# Designing an antibody against UPF0235 protein EYP89_03980

How can an antibody grip a surface that mixes greasy side chains with charges of both signs? That is the problem posed by UPF0235 protein EYP89_03980 from Omnitrophica bacterium, where the site spans strands, loops and a flexible-looking N-terminal stretch. All structures and binding outcomes here are computer predictions, not measurements.

Target: MLMRMPKIIRVKVITRAKQNKVVEDKDFLKVYLNAPPQKGKANRRMIEILKEFFKLKKSQIEIIQGKFSSQKLIKINEID

Starting antibody Fv: VH: QVQLVETGGGLVQPGGSLRLSCEASEITLKDYFLTWVRQAPGKGLEWVSLIITEEEKYLSDSLKGRFTVSRDNSKNTMNLEMNSLRAGDTAVYYCARTTFYGSYVLGVWGQGTTVTVSS VL: AIQLTQSPSSLSASVGDRVTITCQATHDISGYLNWYQQKPGKAPKLLIYDASKLHTGVPSRFSGSGFGTTFTFTISSLQPEDIATYFCHQHYYMGMIFGPGTKVEIK

Folding the sequences together gives this model.
Amino acid sequence: MLMRMPKIIRVKVITRAKQNKVVEDKDFLKVYLNAPPQKGKANRRMIEILKEFFKLKKSQIEIIQGKFSSQKLIKINEID
Amino acid sequence: QVQLVETGGGLVQPGGSLRLSCEASEITLKDYFLTWVRQAPGKGLEWVSLIITEEEKYLSDSLKGRFTVSRDNSKNTMNLEMNSLRAGDTAVYYCARTTFYGSYVLGVWGQGTTVTVSS
Amino acid sequence: AIQLTQSPSSLSASVGDRVTITCQATHDISGYLNWYQQKPGKAPKLLIYDASKLHTGVPSRFSGSGFGTTFTFTISSLQPEDIATYFCHQHYYMGMIFGPGTKVEIK
Repeated sequence: MLMRMPKIIRVKVITRAKQNKVVEDKDFLKVYLNAPPQKGKANRRMIEILKEFFKLKKSQIEIIQGKFSSQKLIKINEID
Repeated sequence: QVQLVETGGGLVQPGGSLRLSCEASEITLKDYFLTWVRQAPGKGLEWVSLIITEEEKYLSDSLKGRFTVSRDNSKNTMNLEMNSLRAGDTAVYYCARTTFYGSYVLGVWGQGTTVTVSS
Repeated sequence: AIQLTQSPSSLSASVGDRVTITCQATHDISGYLNWYQQKPGKAPKLLIYDASKLHTGVPSRFSGSGFGTTFTFTISSLQPEDIATYFCHQHYYMGMIFGPGTKVEIK
């Protein structure tokens, strides 16, 4: 059974933004949150935005590094 | 411009071990996904390993059990530990770095370090 | 495991000629195929990524196309500095397999 290369994205979370948006940068994805920087809530909001941006299910999005940091690595798991 | 530098190559007898290192001159390596690729004399390119984090890393199936890949916390380096070396491991070993997020496009390469396994 | 083949394995052409190299994958890899140039004694250099995207600073005479299992790399007008071996490289499946290479020479 062939396995796909893991889909890993580097994300920088920016809180207290004027609006929610995703901006592609050369080396990472900026995720702007129209929300205060409460870390548990910020992570949940980030996941919802990424879910919509990539058209994924929430279960596909995993924070593999930087759970408590503004700079994160996100693994996107495949569903069959 | 960023340059990757491989070190640790040399002449080794069959069954021996070597440790290769890859270091960037101006940018922390932990910010990038890193790859080892080797090339036997007169042959093509062969993927060896990928390291994303210490917990998310992969080795070529044919090299598992003999090689391991790791990151050195104190030196900002990627390392390749090679054990039980044999003649077929003779190659130039390159380290390479991804260019873009979410893609495994190897845009920056070192110049390679030579490993020779000979009796 | 996924394998790549390249044709031709070598070619010889005149300066100014159009050169075409084909890469075939045993499995559908979508557009996740790159092309690298390697000159003797040097490290590989990225030319084309994700089938058709030109890497920064690469001359426009280099191009790529394809999707799925069949991919084409073209040099529209061969130059003396293009003497090299060209490798395709898939990154859709684990293993990041390279093709066997195509050696390009000037006659």

Antibody residues are marked HC (heavy chain) or LC (light chain) and numbered sequentially along each chain; unmarked residues belong to the target. Each candidate is built on, and compared with, the best design so far, initially the starting antibody.

## The N-terminal stretch and the strand face

What happens with HC Thr53Pro + LC Tyr92Arg?

Result: The candidate is predicted to bind worse. LC Tyr92 hydrogen-bonds to Arg4, whereas arginine loses those bonds and brings positive charges together, a plausible cost. HC Pro53 settles against Leu73, but the salt bridge from HC Glu56 to Lys75 disappears.

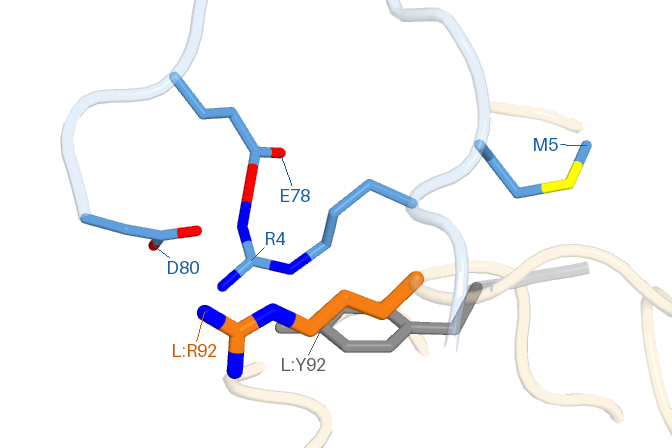
LC Tyr92Arg near Arg4 and Met5, with the old side chain gray, the new one orange and target residues blue. Dashes in these pictures mark polar contacts in a single prediction; the text follows the consensus of the predictions, so the two can differ.

How does HC Asp31Asn + HC Gly102Leu + LC Tyr32Pro + LC Tyr93Lys fare?

Result: Predicted binding is far worse. Originally, the backbones of HC Asp31 and HC Gly102 bond to Arg10 and Ile8, and LC Tyr93 rests against Leu2 and Arg4. The candidate has no reliable modelled placement, so contacts cannot identify the cause.

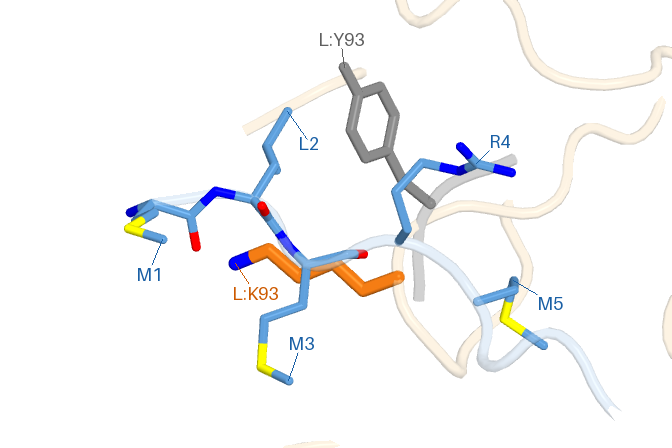
LC Tyr93Lys, overlaid on the earlier design's pose, near Leu2 and Arg4.

What about HC Glu56Tyr + HC Phe100Thr?

Result: This pair is predicted to bind better and is carried forward. HC Tyr56 gives up the salt bridge but lies against Ile8, Ile64 and Lys75, suggesting that a ring suits this largely nonpolar patch. HC Thr100 only grazes Lys26, which the phenylalanine pressed against. Neither replacement is tested alone.

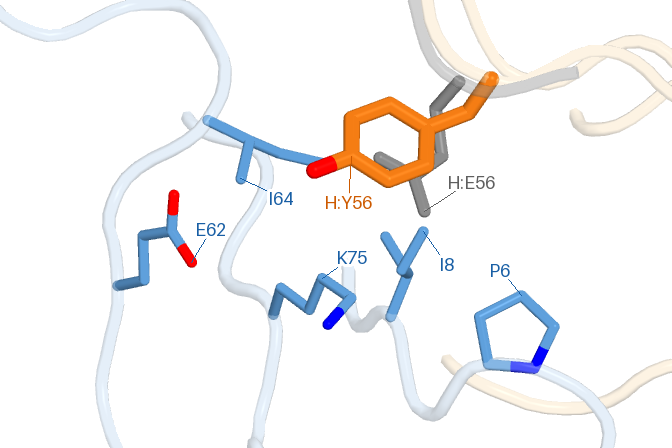
HC Glu56Tyr near Ile8, Ile64 and Lys75.

Where does HC Tyr56Glu + HC Arg97Lys + HC Gly102Leu + LC Tyr32Ala lead?

Result: It leads to worse predicted binding. HC Glu56 forfeits the ring's contacts without recovering its salt bridge, and LC Ala32 loses a faint touch on Arg4 and Lys7. A new salt bridge from HC Lys97 to Asp27 apparently cannot compensate.

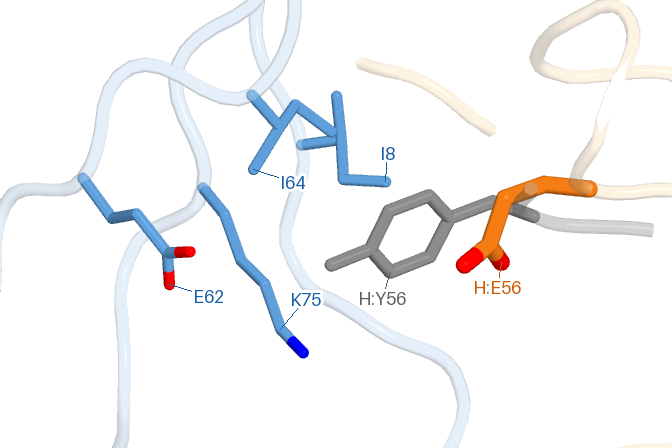
HC Tyr56Glu near Ile8, Ile64 and Lys75.

## The CDR3 loops and their neighbours

What follows from HC Gly102Leu + HC Tyr104Asp?

Result: The design is predicted to bind far worse. HC Tyr104 covers Met5 and Pro6 and hydrogen-bonds to the Pro6 backbone; aspartate trades this for a salt bridge with Lys7, probably a poor exchange. HC Leu102, like the glycine, only skims Ile8 and Ile9, though its bulk could constrain the loop.

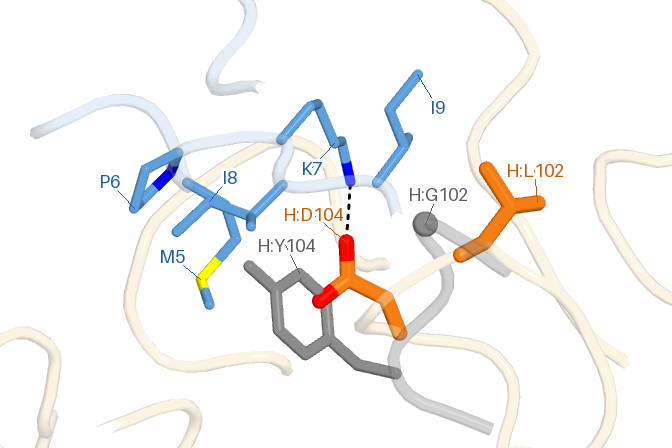
HC Tyr104Asp + HC Gly102Leu near Met5, Pro6, Lys7 and Ile8.

Does HC Thr100Gln + LC Tyr92His change the picture?

Result: Predicted binding is about the same, and the pair is not kept. LC His92 retains tyrosine's packing and side-chain hydrogen bond with Arg4, so it looks a workable substitute. The HC Gln100 backbone gains a bond to Arg10 while the HC Lys30 backbone loses one.

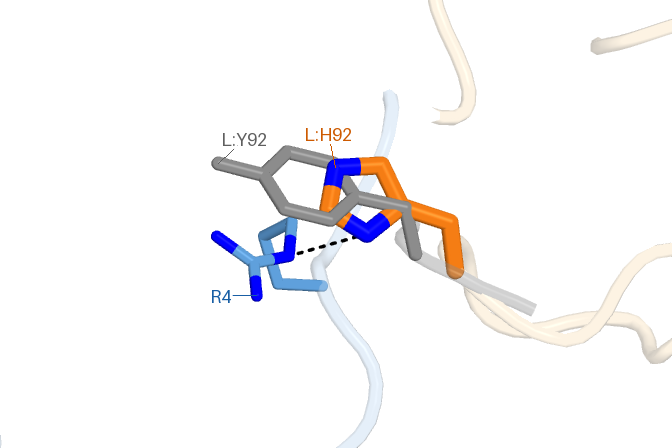
LC Tyr92His beside Arg4.

What is the effect of HC Phe33His + HC Tyr101Gly?

Result: The candidate is expected to bind worse. HC Tyr101 nestles among Ile9, Glu24, Phe28 and Leu29 and hydrogen-bonds to Glu24; glycine leaves that space empty, the likelier cost. HC His33 keeps Ile8 but loses Leu73.

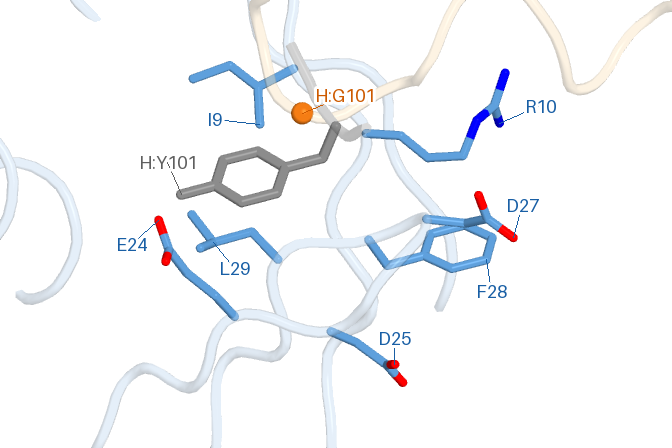
HC Tyr101Gly near Ile9, Glu24, Phe28 and Leu29.

And HC Phe33Trp + LC Tyr92Arg?

Result: Binding is predicted to be worse. Despite its size, HC Trp33 also loses Leu73, hinting that shape matters here. LC Arg92 again replaces hydrogen bonds to Arg4 with a likely repulsion.

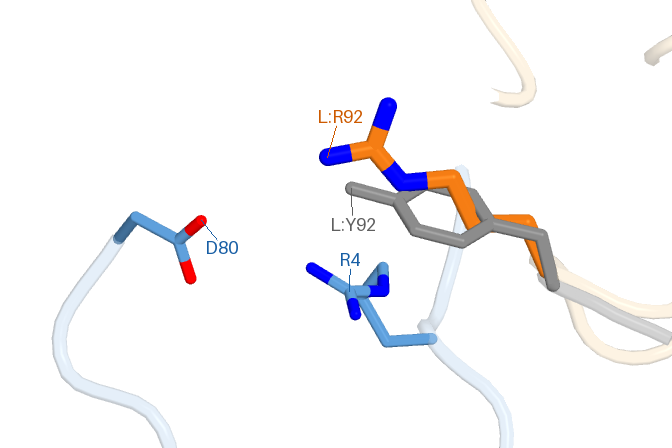
LC Tyr92Arg near Arg4 and Asp80.

How does the interface respond to HC Tyr104Leu + LC Met94Asp?

Result: This pair is predicted to bind worse. HC Leu104 merely brushes Met5 and has no hydroxyl to offer the Pro6 backbone. LC Asp94 gains Leu2 and a hydrogen bond to the Met3 backbone but gives up packing against Met3 and Met5. Both replacements seem to uncover greasy surface.

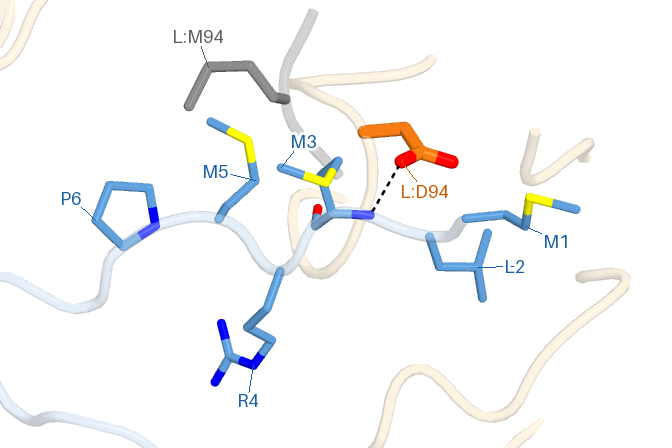
LC Met94Asp near Leu2, Met3 and Met5.

## The Lys26 loop and the interface rim

What comes of HC Tyr58Lys + HC Thr99Gly + HC Thr100Ile + LC Tyr32Ala?

Result: The prediction is for worse binding. HC Lys58 abandons Pro6, and HC Tyr56 picks up that contact while losing Ile8 and Ile64, which may explain the decline. HC Gly99 and HC Ile100 remain marginal contacts near Lys26 and Asp27, and LC Ala32 falls out of reach.

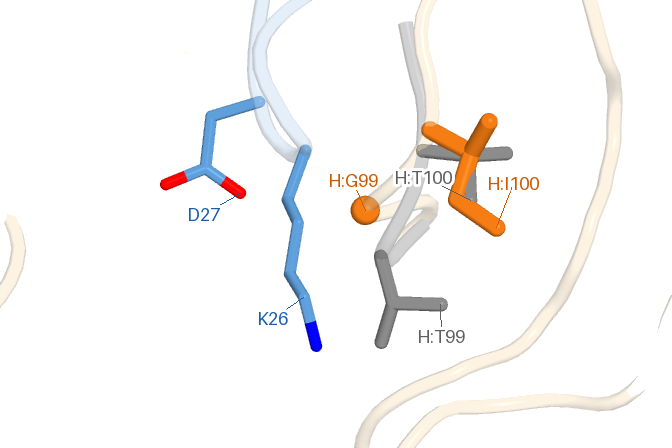
HC Thr100Ile + HC Thr99Gly beside Lys26 and Asp27.

How about HC Gly107Asp + LC Tyr32Asp + LC Tyr92His + LC Met94Tyr?

Result: The combination is predicted to bind better, and all four replacements are carried forward. HC Asp107 forms a salt bridge with Lys26 where glycine made no lasting contact, though it also approaches the like-charged Asp27. LC His92 and LC Tyr94 preserve their predecessors' contacts, and LC Asp32 lightly touches Arg4. Elsewhere, HC Tyr101 reaches Phe54 and HC Tyr104 bonds to the Ile8 backbone. The credit cannot be divided.

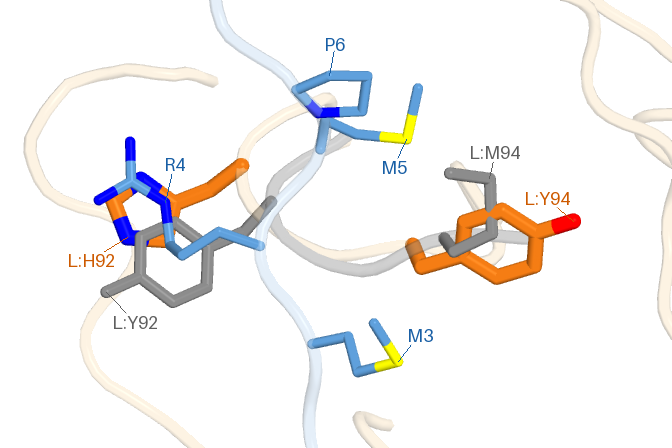
LC Met94Tyr + LC Tyr92His near Met3, Arg4 and Met5.

What does HC Lys30Ser + HC Thr98Ile + HC Ser103Asn + LC His92Tyr do?

Result: It is predicted to bind worse. HC Ser30 and LC Tyr92 keep the existing contacts, and the other two positions stay clear of the target. HC Tyr104 loses its Ile8 bond, but the contacts otherwise explain little.

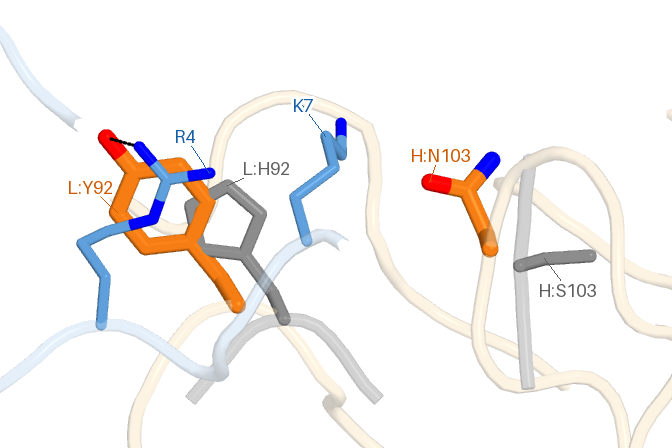
LC His92Tyr + HC Ser103Asn near Arg4 and Lys7.

What if the replacements are HC Val105Asp + LC Ser30Arg?

Result: Modelled binding is worse. Neither original residue holds the target, but LC Arg30 puts positive charge near Arg4. HC Asp105 makes no contact yet may unsettle its loop, since HC Tyr101 loses Phe54 and HC Tyr104 loses its Ile8 bond.

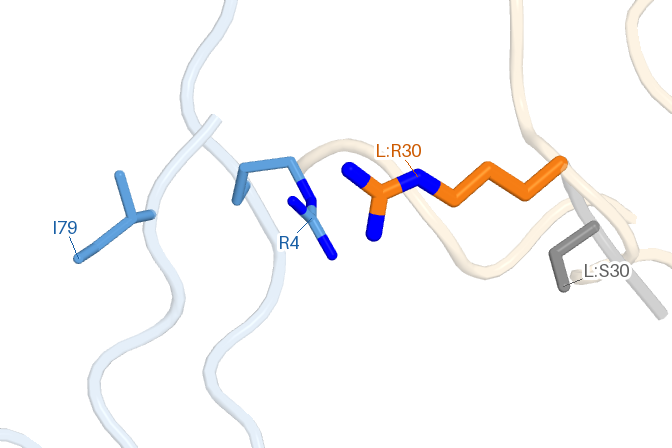
LC Ser30Arg near Arg4 and Ile79.

## The Phe28 pocket and the Met5 patch

How does HC Tyr32Glu + HC Tyr101Ser + HC Asp107Lys + LC Tyr93Asp compare?

Result: It is expected to bind worse. HC Ser101 still bonds to Glu24 and touches Phe28 and Leu29, but misses Ile9 and Phe54. HC Lys107 loses the Lys26 salt bridge, LC Asp93 lets go of Leu2, and HC Glu32 drops faint contacts. Any of these could contribute.

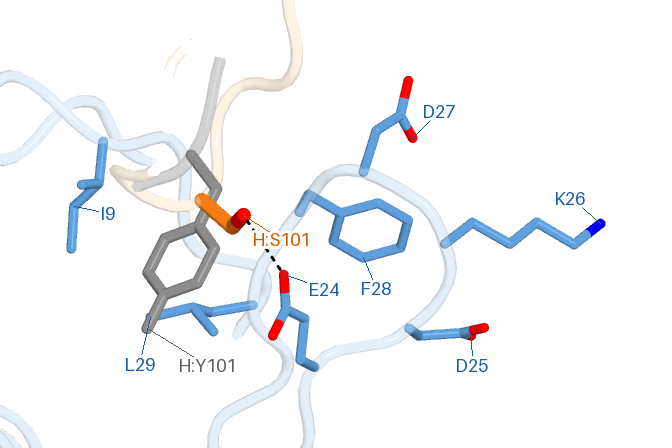
HC Tyr101Ser near Ile9, Glu24, Phe28 and Leu29.

What happens with HC Thr100Ile + HC Tyr101Asn + LC Tyr93Thr + LC Met96Asp?

Result: Predicted binding becomes far worse. HC Asn101 keeps only a bond to the Lys26 backbone, LC Asp96 leaves Met5, and LC Thr93 swaps Arg4 for Met3. Lost nonpolar contact probably outweighs the new packing of HC Ile100 against Arg10 and Asp27.

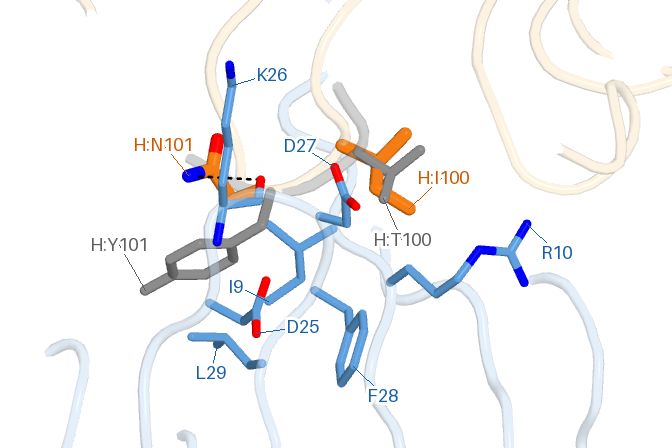
HC Tyr101Asn + HC Thr100Ile near Ile9, Arg10, Asp27 and Phe28.

And what of HC Ile52Thr + HC Tyr56Trp + HC Tyr104Met + LC Tyr49Phe?

Result: This candidate is predicted to bind far worse. Beforehand, HC Ile52, HC Tyr56 and HC Tyr104 all engage Ile8, while LC Tyr49 stands apart. Disturbing them together may be too much, but no dependable pose emerges to confirm this.

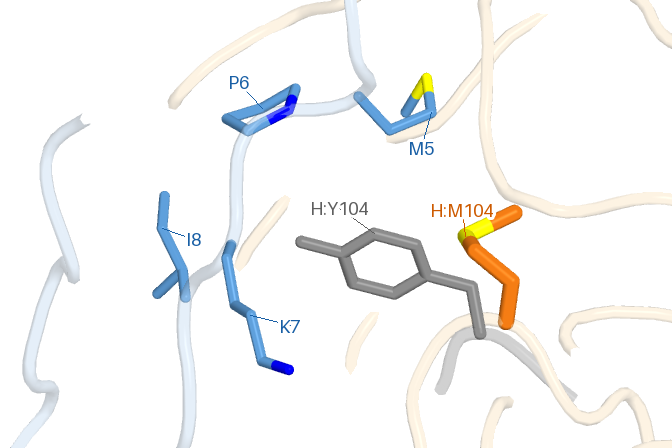
HC Tyr104Met, overlaid on the earlier design's pose, near Met5, Pro6 and Ile8.

## The whole interface

The best design overall carries HC Glu56Tyr + HC Phe100Thr + HC Gly107Asp + LC Tyr32Asp + LC Tyr92His + LC Met94Tyr. It is predicted to bind far better than the start, with a confidently modelled interface.

Final design: VH: QVQLVETGGGLVQPGGSLRLSCEASEITLKDYFLTWVRQAPGKGLEWVSLIITEEYKYLSDSLKGRFTVSRDNSKNTMNLEMNSLRAGDTAVYYCARTTTYGSYVLDVWGQGTTVTVSS VL: AIQLTQSPSSLSASVGDRVTITCQATHDISGDLNWYQQKPGKAPKLLIYDASKLHTGVPSRFSGSGFGTTFTFTISSLQPEDIATYFCHQHHYYGMIFGPGTKVEIK

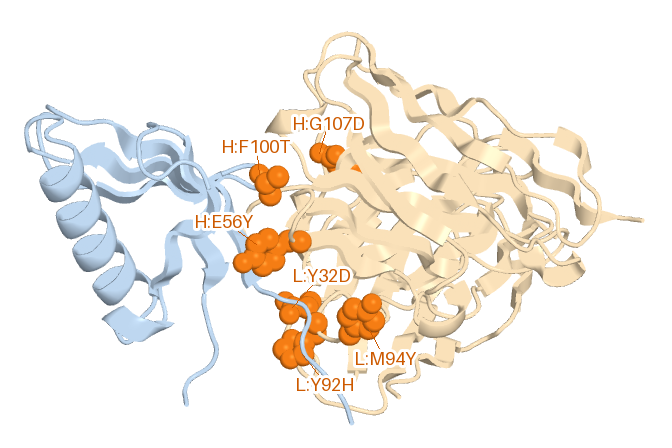
The final complex, with the target pale blue, the antibody pale orange and side chains that differ from the start as orange spheres.

What does this target want? Since replacements always come in groups, each preference is an inference. The predictions favor aromatic side chains on its nonpolar patches: HC Tyr101 among Ile9, Phe28 and Leu29, bonding to Glu24; HC Tyr104 over Met5, bonding to the target backbone; and HC Tyr56 against Ile8, Ile64 and Lys75. HC Phe33, HC Ile52 and HC Tyr58 complete the cover of Leu73, Ile8 and Pro6.

Along the N-terminal stretch, they favor histidine or tyrosine at LC 92, tyrosine at LC 93, and sizeable uncharged residues at LC 94 and LC 96. An acid at HC 107 suits Lys26.

They disfavor positive charge near Arg4, leucine in place of HC Gly102, shrinking the central tyrosines, and giving up nonpolar packing merely to gain a salt bridge.